Substitutions in a nanobody against a Dyadobacter Hpt domain-containing protein

The target was an Hpt domain-containing protein from Dyadobacter, represented by this sequence: MDLTFLRNLMNGDERLVSNFVRIFREQAPKQIEEIQEALANEDWENFSNLVHSLKTQFAYLGLTDLSEQMKIMEFEVDNGDKNLLKPLLEHFHKEFRILSEKELQ

The starting nanobody, numbered sequentially rather than by an antibody scheme, was: QVQLVETGGGLVQPGGSLRLSCTASGFTIDDYFMNWVRQAPGKGLEWLSLIVGIVNLTSYADSVKGRFTISRDNAKNTLYLQMNSLQPDDTAVYFCARMDYDPPDDSGPISYHWGQGTQVTVSS

Predicted complex (target, then binder):
């Protein structure tokens, strides 16, 4: 994580930064499970909303590679080839697990 | 396009309350840092409050902490400012503002989209 950007947006309020990170740690794994369920149920509207939300959260935390992966899935679900979503999501899960072991515990 | 429209201003007695609304169009308010800012007559801009809707976090300037509450309704794409215990020095034009940063696409200086403002006058 790189919190420089978030800290700048929050005008140096370290408590607000810490609360943002704490909530992200709590909700992001749940949202990723919901994305998997949305894929399995072909719930494309919910899939799109969830990846959009995670794209923004990752970007605020300086997790630019993960944010870009969400952006790609957002494009494919909305405008592209939905057959690409499963392998894209599998690749994302692998990288998110690494982050989770290092940053989210 | 991006548009912010404030309503709910008016004349109120000292100690009174008002709720301001800011209806957004052209974007989803949860995705952005949303702010309330005011400008008293002949004064500069004073930042009051922000909400980070995606994680439901709020922050307040010391001058309004405990009296003002920022909130939003995602179904209506509307930001609110509940103002209690109003005093004459709260008289100002109140603006909602979207922080114009949309990661990862924007790495430039932070700027804001502003509404037209709504007048709040606190007078006996």
């Amino acid at each position: 994580m790189d919190l420089t950007f978030l800290r700048n947006l929050m005008n140096g309020d370290e408590r607000l930064v810490s609360n943002f990170v704490r909530i992200f740690r709590e909700q992001a794994p749940k949202q990723i499970e919901e994305i998997q369920e949305a894929l399995a149920n072909e719930d494309w509207e919910n899939f799109s909303n969830l990846v959009h939300s995670l794209k923004t959260q990752f970007a605020y935390l300086g997790l630019t590679d993960l944010s870009e992966q969400m952006k790609i899935m957002e494009f494919e679900v909305d405008n592209g080839d939905k057959n690409l979503l499963k392998p894209l999501l599998e690749h994302f899960h692998k990288e998110f697990r690494i982050l989770s072991e290092k940053e989210l515990q | 396009q991006v548009q912010l429209v404030e309503t709910g201003g008016g004349l109120v007695q000292p100690g009174g309350s008002l709720r301001l609304s800011c209806t957004a169009s052209g974007f989803t308010i949860d995705d952005y840092f949303m702010n309330w800012v005011r400008q008293a007559p002949g004064k500069g801009l004073e930042w009051l409050s922000l909400i980070v809707g995606i994680v439901n976090l709020t922050s307040y300037a010391d001058s309004v902490k405990g009296r003002f509450t920022i909130s939003r309704d995602n179904a209506k794409n509307t930001l609110y400012l509940q103002m209690n215990s109003l005093q004459p020095d709260d008289t100002a034009v109140y603006f909602c503002a979207r922080m114009d940063y949309d990661p990862p696409d924007d790495s430039g200086p932070i700027s804001y989209h502003w509404g037209q403002g709504t007048q709040v006058t606190v007078s006996s």

All structures and binding changes were computational predictions, not measurements.

The first mutant changed nanobody leucine 57 to aspartate, in CDR2, and gave a predicted loss against the starting design. Neither sequence could be placed reliably on the target, so no contact explained the difference. The starting design remained the incumbent, the best sequence so far and the parent of the next mutant.

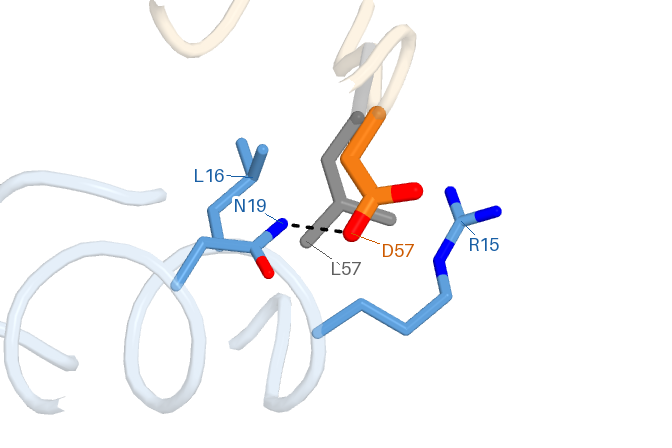
Leucine 57 (gray) to aspartate (orange), with the old binder laid onto the new pose and target Arg15, Leu16 and Asn19 in blue. These views use one predicted model apiece and draw its polar contacts as dashes; the text follows the consensus of the predictions, so the two can differ.

Changing aspartate 31 to methionine, in CDR1, was also disfavored by the calculation. The binding orientation was uncertain both before and after, which left the cause open, and the substitution was dropped.

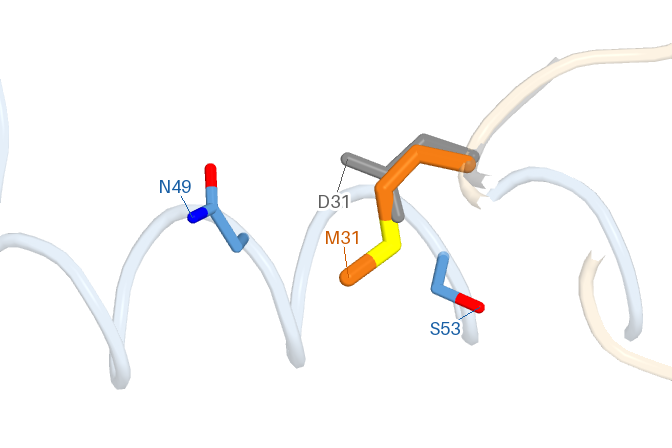
Aspartate 31 to methionine near target Asn49 and Ser53, with the old binder laid onto the new pose.

In CDR3, proline 104 to aspartate produced a predicted gain. The nanobody now adopted a well-defined pose, in which Asp104 grazed target Lys71. An acidic group suits the neighborhood of a lysine, and removing proline frees the backbone, so either effect may have contributed. This mutant became the incumbent.

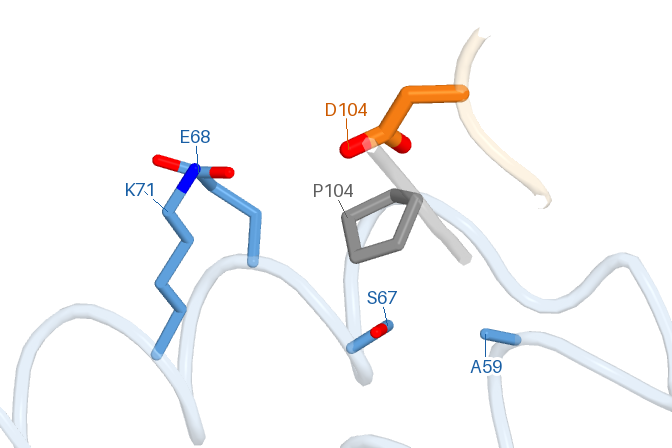
Proline 104 to aspartate, with target Ala59, Ser67, Glu68 and Lys71.

The CDR2 substitution of valine 55 to leucine was predicted to be deleterious. Val55 had rested against target Phe20 and Ile23, whereas the mutant had no dependable pose. Both side chains are hydrophobic, which suggested that this patch accommodated compact, beta-branched valine better than the longer leucine. Val55 was kept.

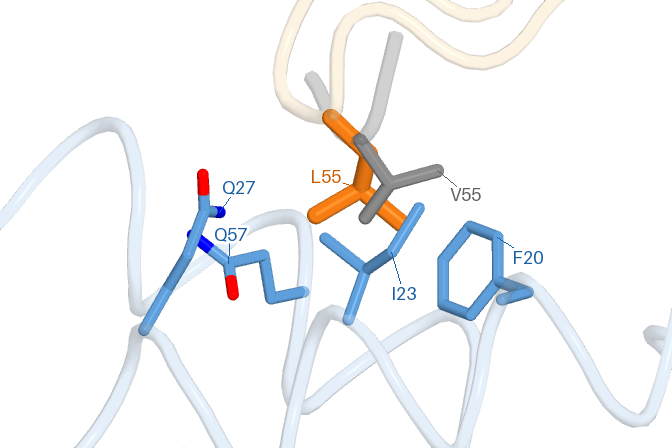
Valine 55 to leucine, with target Phe20, Ile23, Gln27 and Gln57.

The calculation favored aspartate 106 to leucine, in CDR3. Aspartate had made only marginal contact with target Phe5, while leucine packed against it. A hydrocarbon side chain is a more natural partner for a phenyl ring than a carboxylate, and this probably outweighed the lost contact between nanobody Pro103 and target Ala59. Leu106 was carried forward with Asp104.

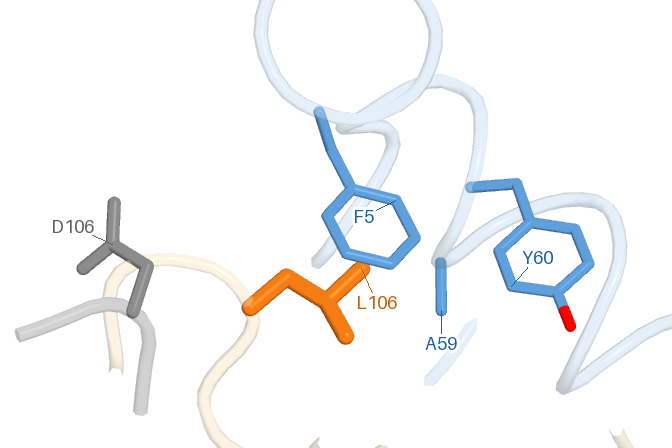
Aspartate 106 to leucine, with target Phe5, Ala59 and Tyr60.

Changing isoleucine 54 to valine, in CDR2, was predicted to be beneficial. Both residues formed a backbone hydrogen bond to target Gln27 and lay against target Thr56 and Gln57, but valine exchanged a contact with target Ser53 for one with Tyr60. Being one carbon smaller may have let it settle closer to that aromatic ring. Val54 joined the incumbent.

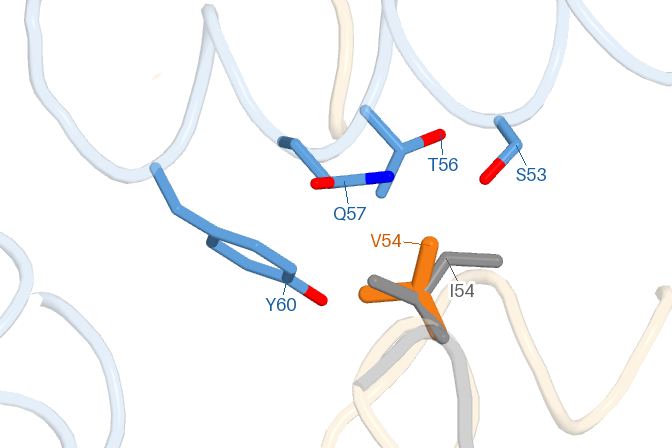
Isoleucine 54 to valine, with target Ser53, Thr56, Gln57 and Tyr60.

Tyrosine 101 to valine, in CDR3, led to a predicted loss. Valine still reached target Phe5 and Leu9, though presumably with less surface than the ring had offered. Elsewhere, nanobody Asp31 gained packing against target His52, but nanobody Leu50 and Val54 parted from target Leu16 and Tyr60, respectively. The incumbent was unchanged.

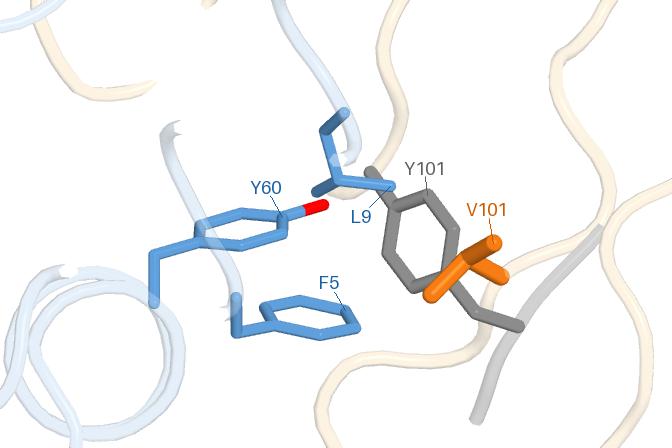
Tyrosine 101 to valine, with target Phe5, Leu9 and Tyr60.

The mutant carrying aspartate 31 to phenylalanine was disfavored and was set aside. The ring lay against target His52 and Ser53, and the backbone hydrogen bond to target Tyr60 survived, but aspartate's hydrogen bond to His52 was gone. Nanobody Leu50 and Val54 again lost their respective contacts with target Leu16 and Tyr60. Nonpolar packing was apparently a poor replacement for the polar interaction.

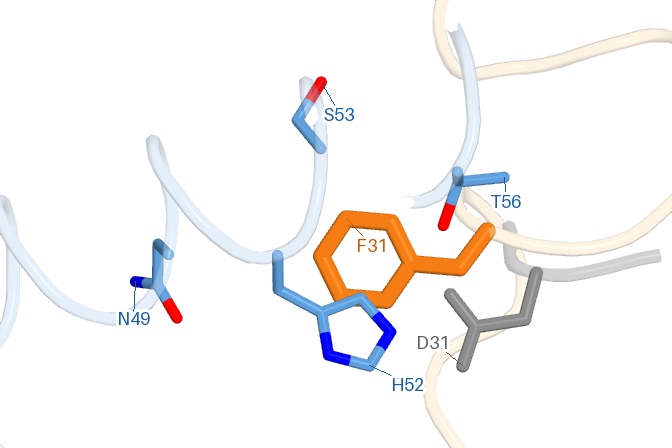
Aspartate 31 to phenylalanine, with target Asn49, His52, Ser53 and Thr56.

Serine 59 to phenylalanine, in CDR2, caused a large predicted loss. The small serine had sat against target Leu16, and with phenylalanine the complex could no longer be modelled with confidence. A lack of room for the ring was a plausible cause. Ser59 was retained.

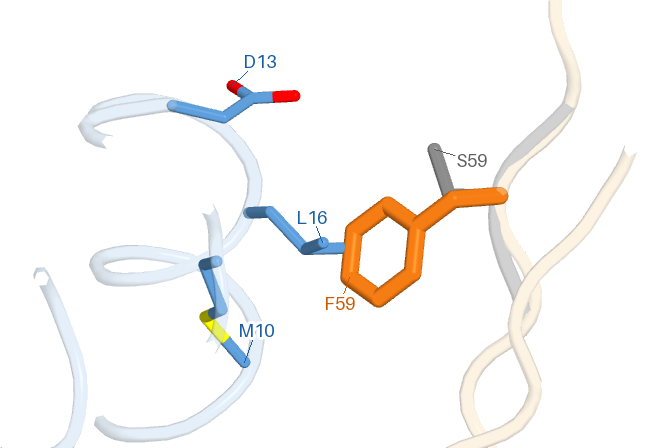
Serine 59 to phenylalanine near target Met10, Asp13 and Leu16, with the mutant laid onto the earlier design's pose.

In CDR1, tyrosine 32 to lysine was predicted to be strongly deleterious and was not kept. Tyr32 had only brushed target Tyr60, yet the mutant lacked a reliable pose. So slight a contact did not account for an effect of this size.

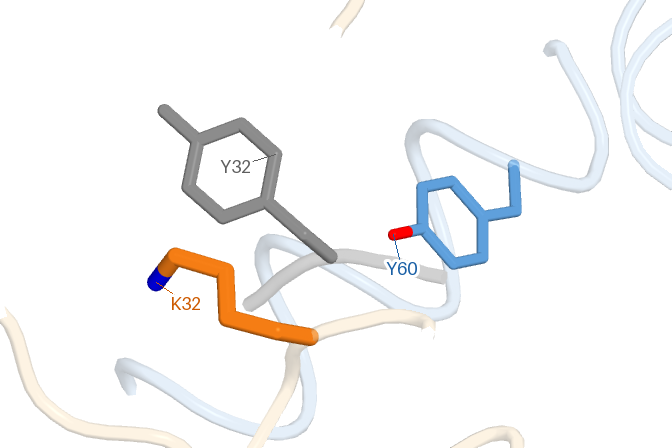
Tyrosine 32 to lysine, with target Tyr60.

Changing proline 103 to leucine, in CDR3, yielded a large predicted gain. In the incumbent, Pro103 had no persistent contact with the target, whereas leucine nestled among target Phe5, Thr56, Ala59 and Tyr60. Nanobody Asp104 also formed a salt bridge with target Lys71, and nanobody Asp31 added packing against target His52. Leucine appeared to fill a mostly nonpolar site while helping the loop position the neighboring charge. This mutant became the incumbent, retaining Val54, Asp104 and Leu106.

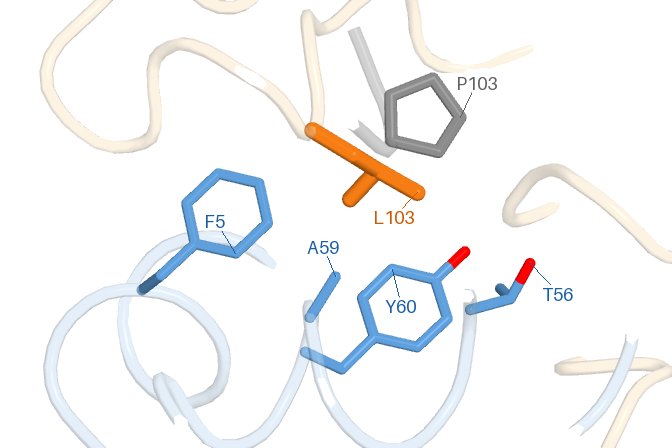
Proline 103 to leucine, with target Phe5, Thr56, Ala59 and Tyr60.

Phenylalanine 33 to asparagine, in CDR1, was strongly disfavored by the calculation. The ring had spanned target Leu9, Met10 and Tyr60, of which the smaller, polar asparagine reached only Leu9. The backbone hydrogen bonds from nanobody Asp31 and Val54 disappeared, as did the Leu50 contact. New packing of Val54 against target Phe20 and Ser53, and of Leu57 against target Asn19, did not compensate. Phe33 seemed to anchor the surrounding interface, and it was kept.

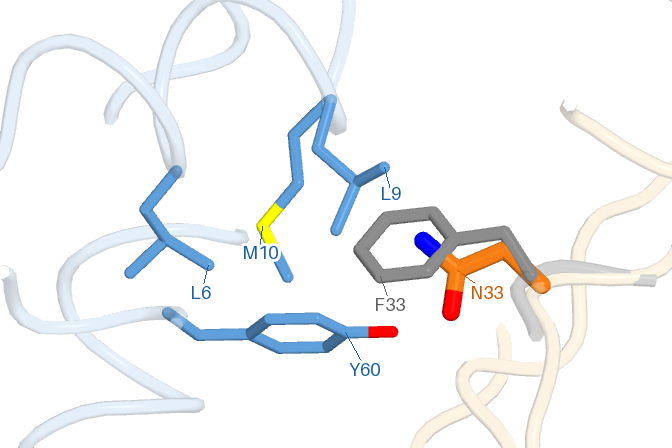
Phenylalanine 33 to asparagine, with target Leu6, Leu9, Met10 and Tyr60.

Serine 59 to isoleucine gave a large predicted loss and was discarded. Isoleucine still touched target Leu16, but nanobody Leu50 and Leu57 no longer did, and nanobody Leu103 separated from target Phe5. In exchange, Asp31 hydrogen-bonded to target Thr56 and Leu57 met target Asn19. Together with the phenylalanine result, this suggested that bulk at position 59 crowded the packing around Leu16.

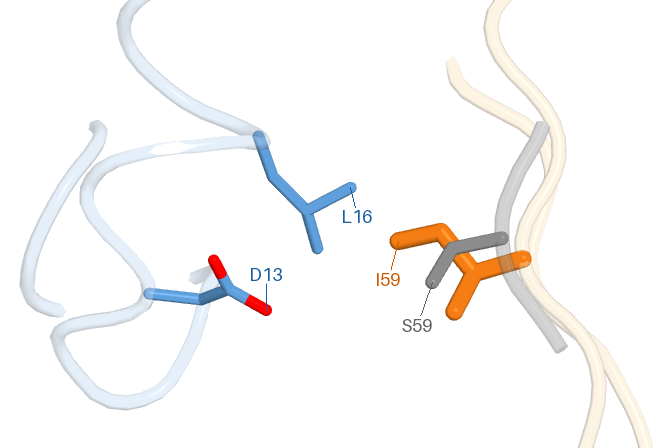
Serine 59 to isoleucine, with target Asp13 and Leu16.

For tyrosine 32 to isoleucine, the prediction was strongly deleterious, and the incumbent stood. Both residues made only glancing contact with target Tyr60. Nanobody Leu50 and Leu103 lost target Leu16 and Phe5, respectively, while Val54 and Leu57 picked up target Phe20 and Asn19. Because lysine had also fared badly, the tyrosine may have supported the shape of the nanobody's loops, although the contacts did not establish this.

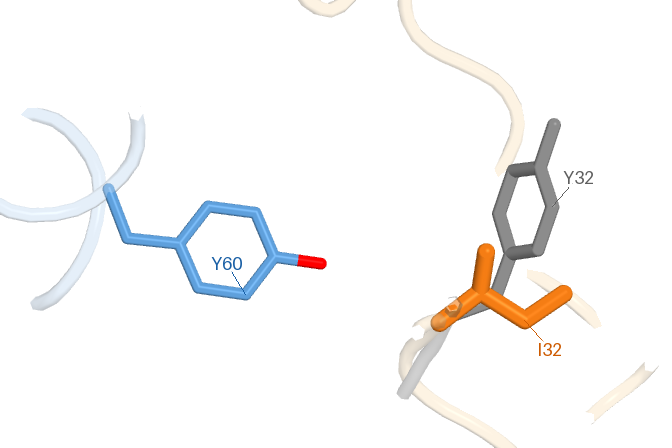
Tyrosine 32 to isoleucine, with target Tyr60.

Tyrosine 101 to histidine was disfavored and was not adopted. In this incumbent, Tyr101 lay against target Phe5, Leu9 and Tyr60 and hydrogen-bonded to Tyr60. Histidine preserved all of these interactions, so they did not explain the loss. Nanobody Leu50 left target Leu16 and Leu57 gained target Asn19, shifts also seen in unrelated mutants. As with valine, the smaller side chain may have covered the hydrophobic patch less fully.

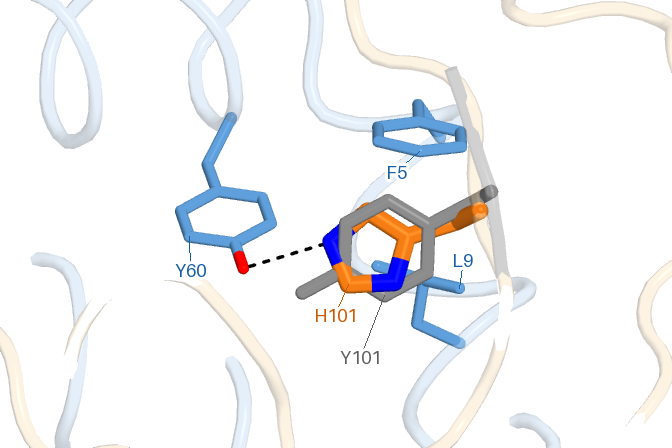
Tyrosine 101 to histidine, with target Phe5, Leu9 and Tyr60.

Changing aspartate 31 to leucine resulted in a large predicted loss. Leucine kept the packing against target His52 and the backbone hydrogen bond to target Tyr60, but not the hydrogen bond to His52. Nanobody Leu103 also lost target Phe5, while Leu57 gained target Asn19. Methionine, phenylalanine and leucine had all been disfavored here, consistent with His52 preferring a polar partner. Asp31 stayed.

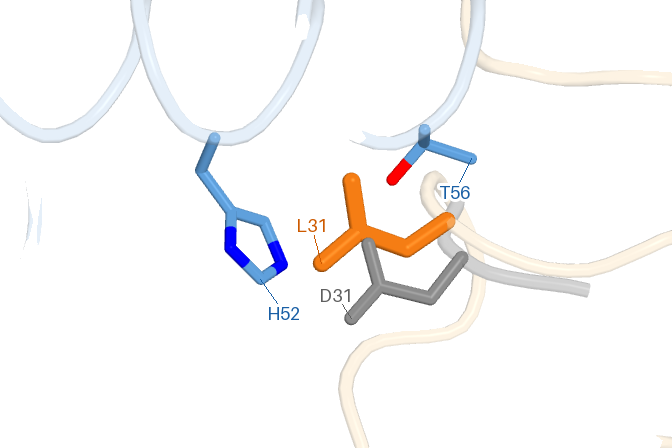
Aspartate 31 to leucine, with target His52 and Thr56.

The best design combined isoleucine 54 to valine, proline 103 to leucine, proline 104 to aspartate and aspartate 106 to leucine. It showed a large predicted gain over the start and had a confidently modelled interface. Its sequence was: QVQLVETGGGLVQPGGSLRLSCTASGFTIDDYFMNWVRQAPGKGLEWLSLIVGVVNLTSYADSVKGRFTISRDNAKNTLYLQMNSLQPDDTAVYFCARMDYDLDDLSGPISYHWGQGTQVTVSS

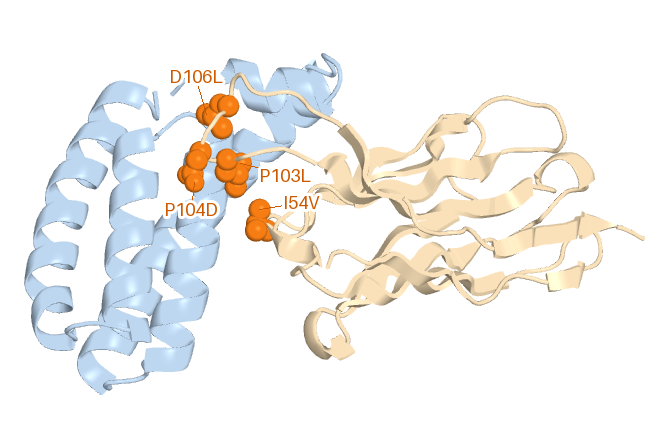
The final complex, with the target in pale blue, the nanobody in pale orange and the side chains that differ from the start as orange spheres.

Overall, the predictions favored a binder that covered the nonpolar faces of the target's helices with side chains of matching size. Around target Phe5, Leu9, Met10 and Tyr60, they preferred large aromatic residues at nanobody positions 33 and 101 and leucines at 103 and 106. In CDR2 they preferred compact residues: Val54 against target Thr56, Gln57 and Tyr60, Val55 against target Phe20 and Ile23, and Ser59 at target Leu16, alongside the hydrophobic Leu50 and Leu57. Aspartate was favored where the target offered a partner, at position 31 for His52 and at 104 for Lys71. Nanobody Tyr32 was preferred despite making little direct contact.

The calculation argued against extra bulk at positions 54, 55 and 59, aspartate at 57 or 106, proline at 103 or 104, and nonpolar side chains at 31. It also disfavored every tested replacement of the aromatic residues at 32, 33 and 101.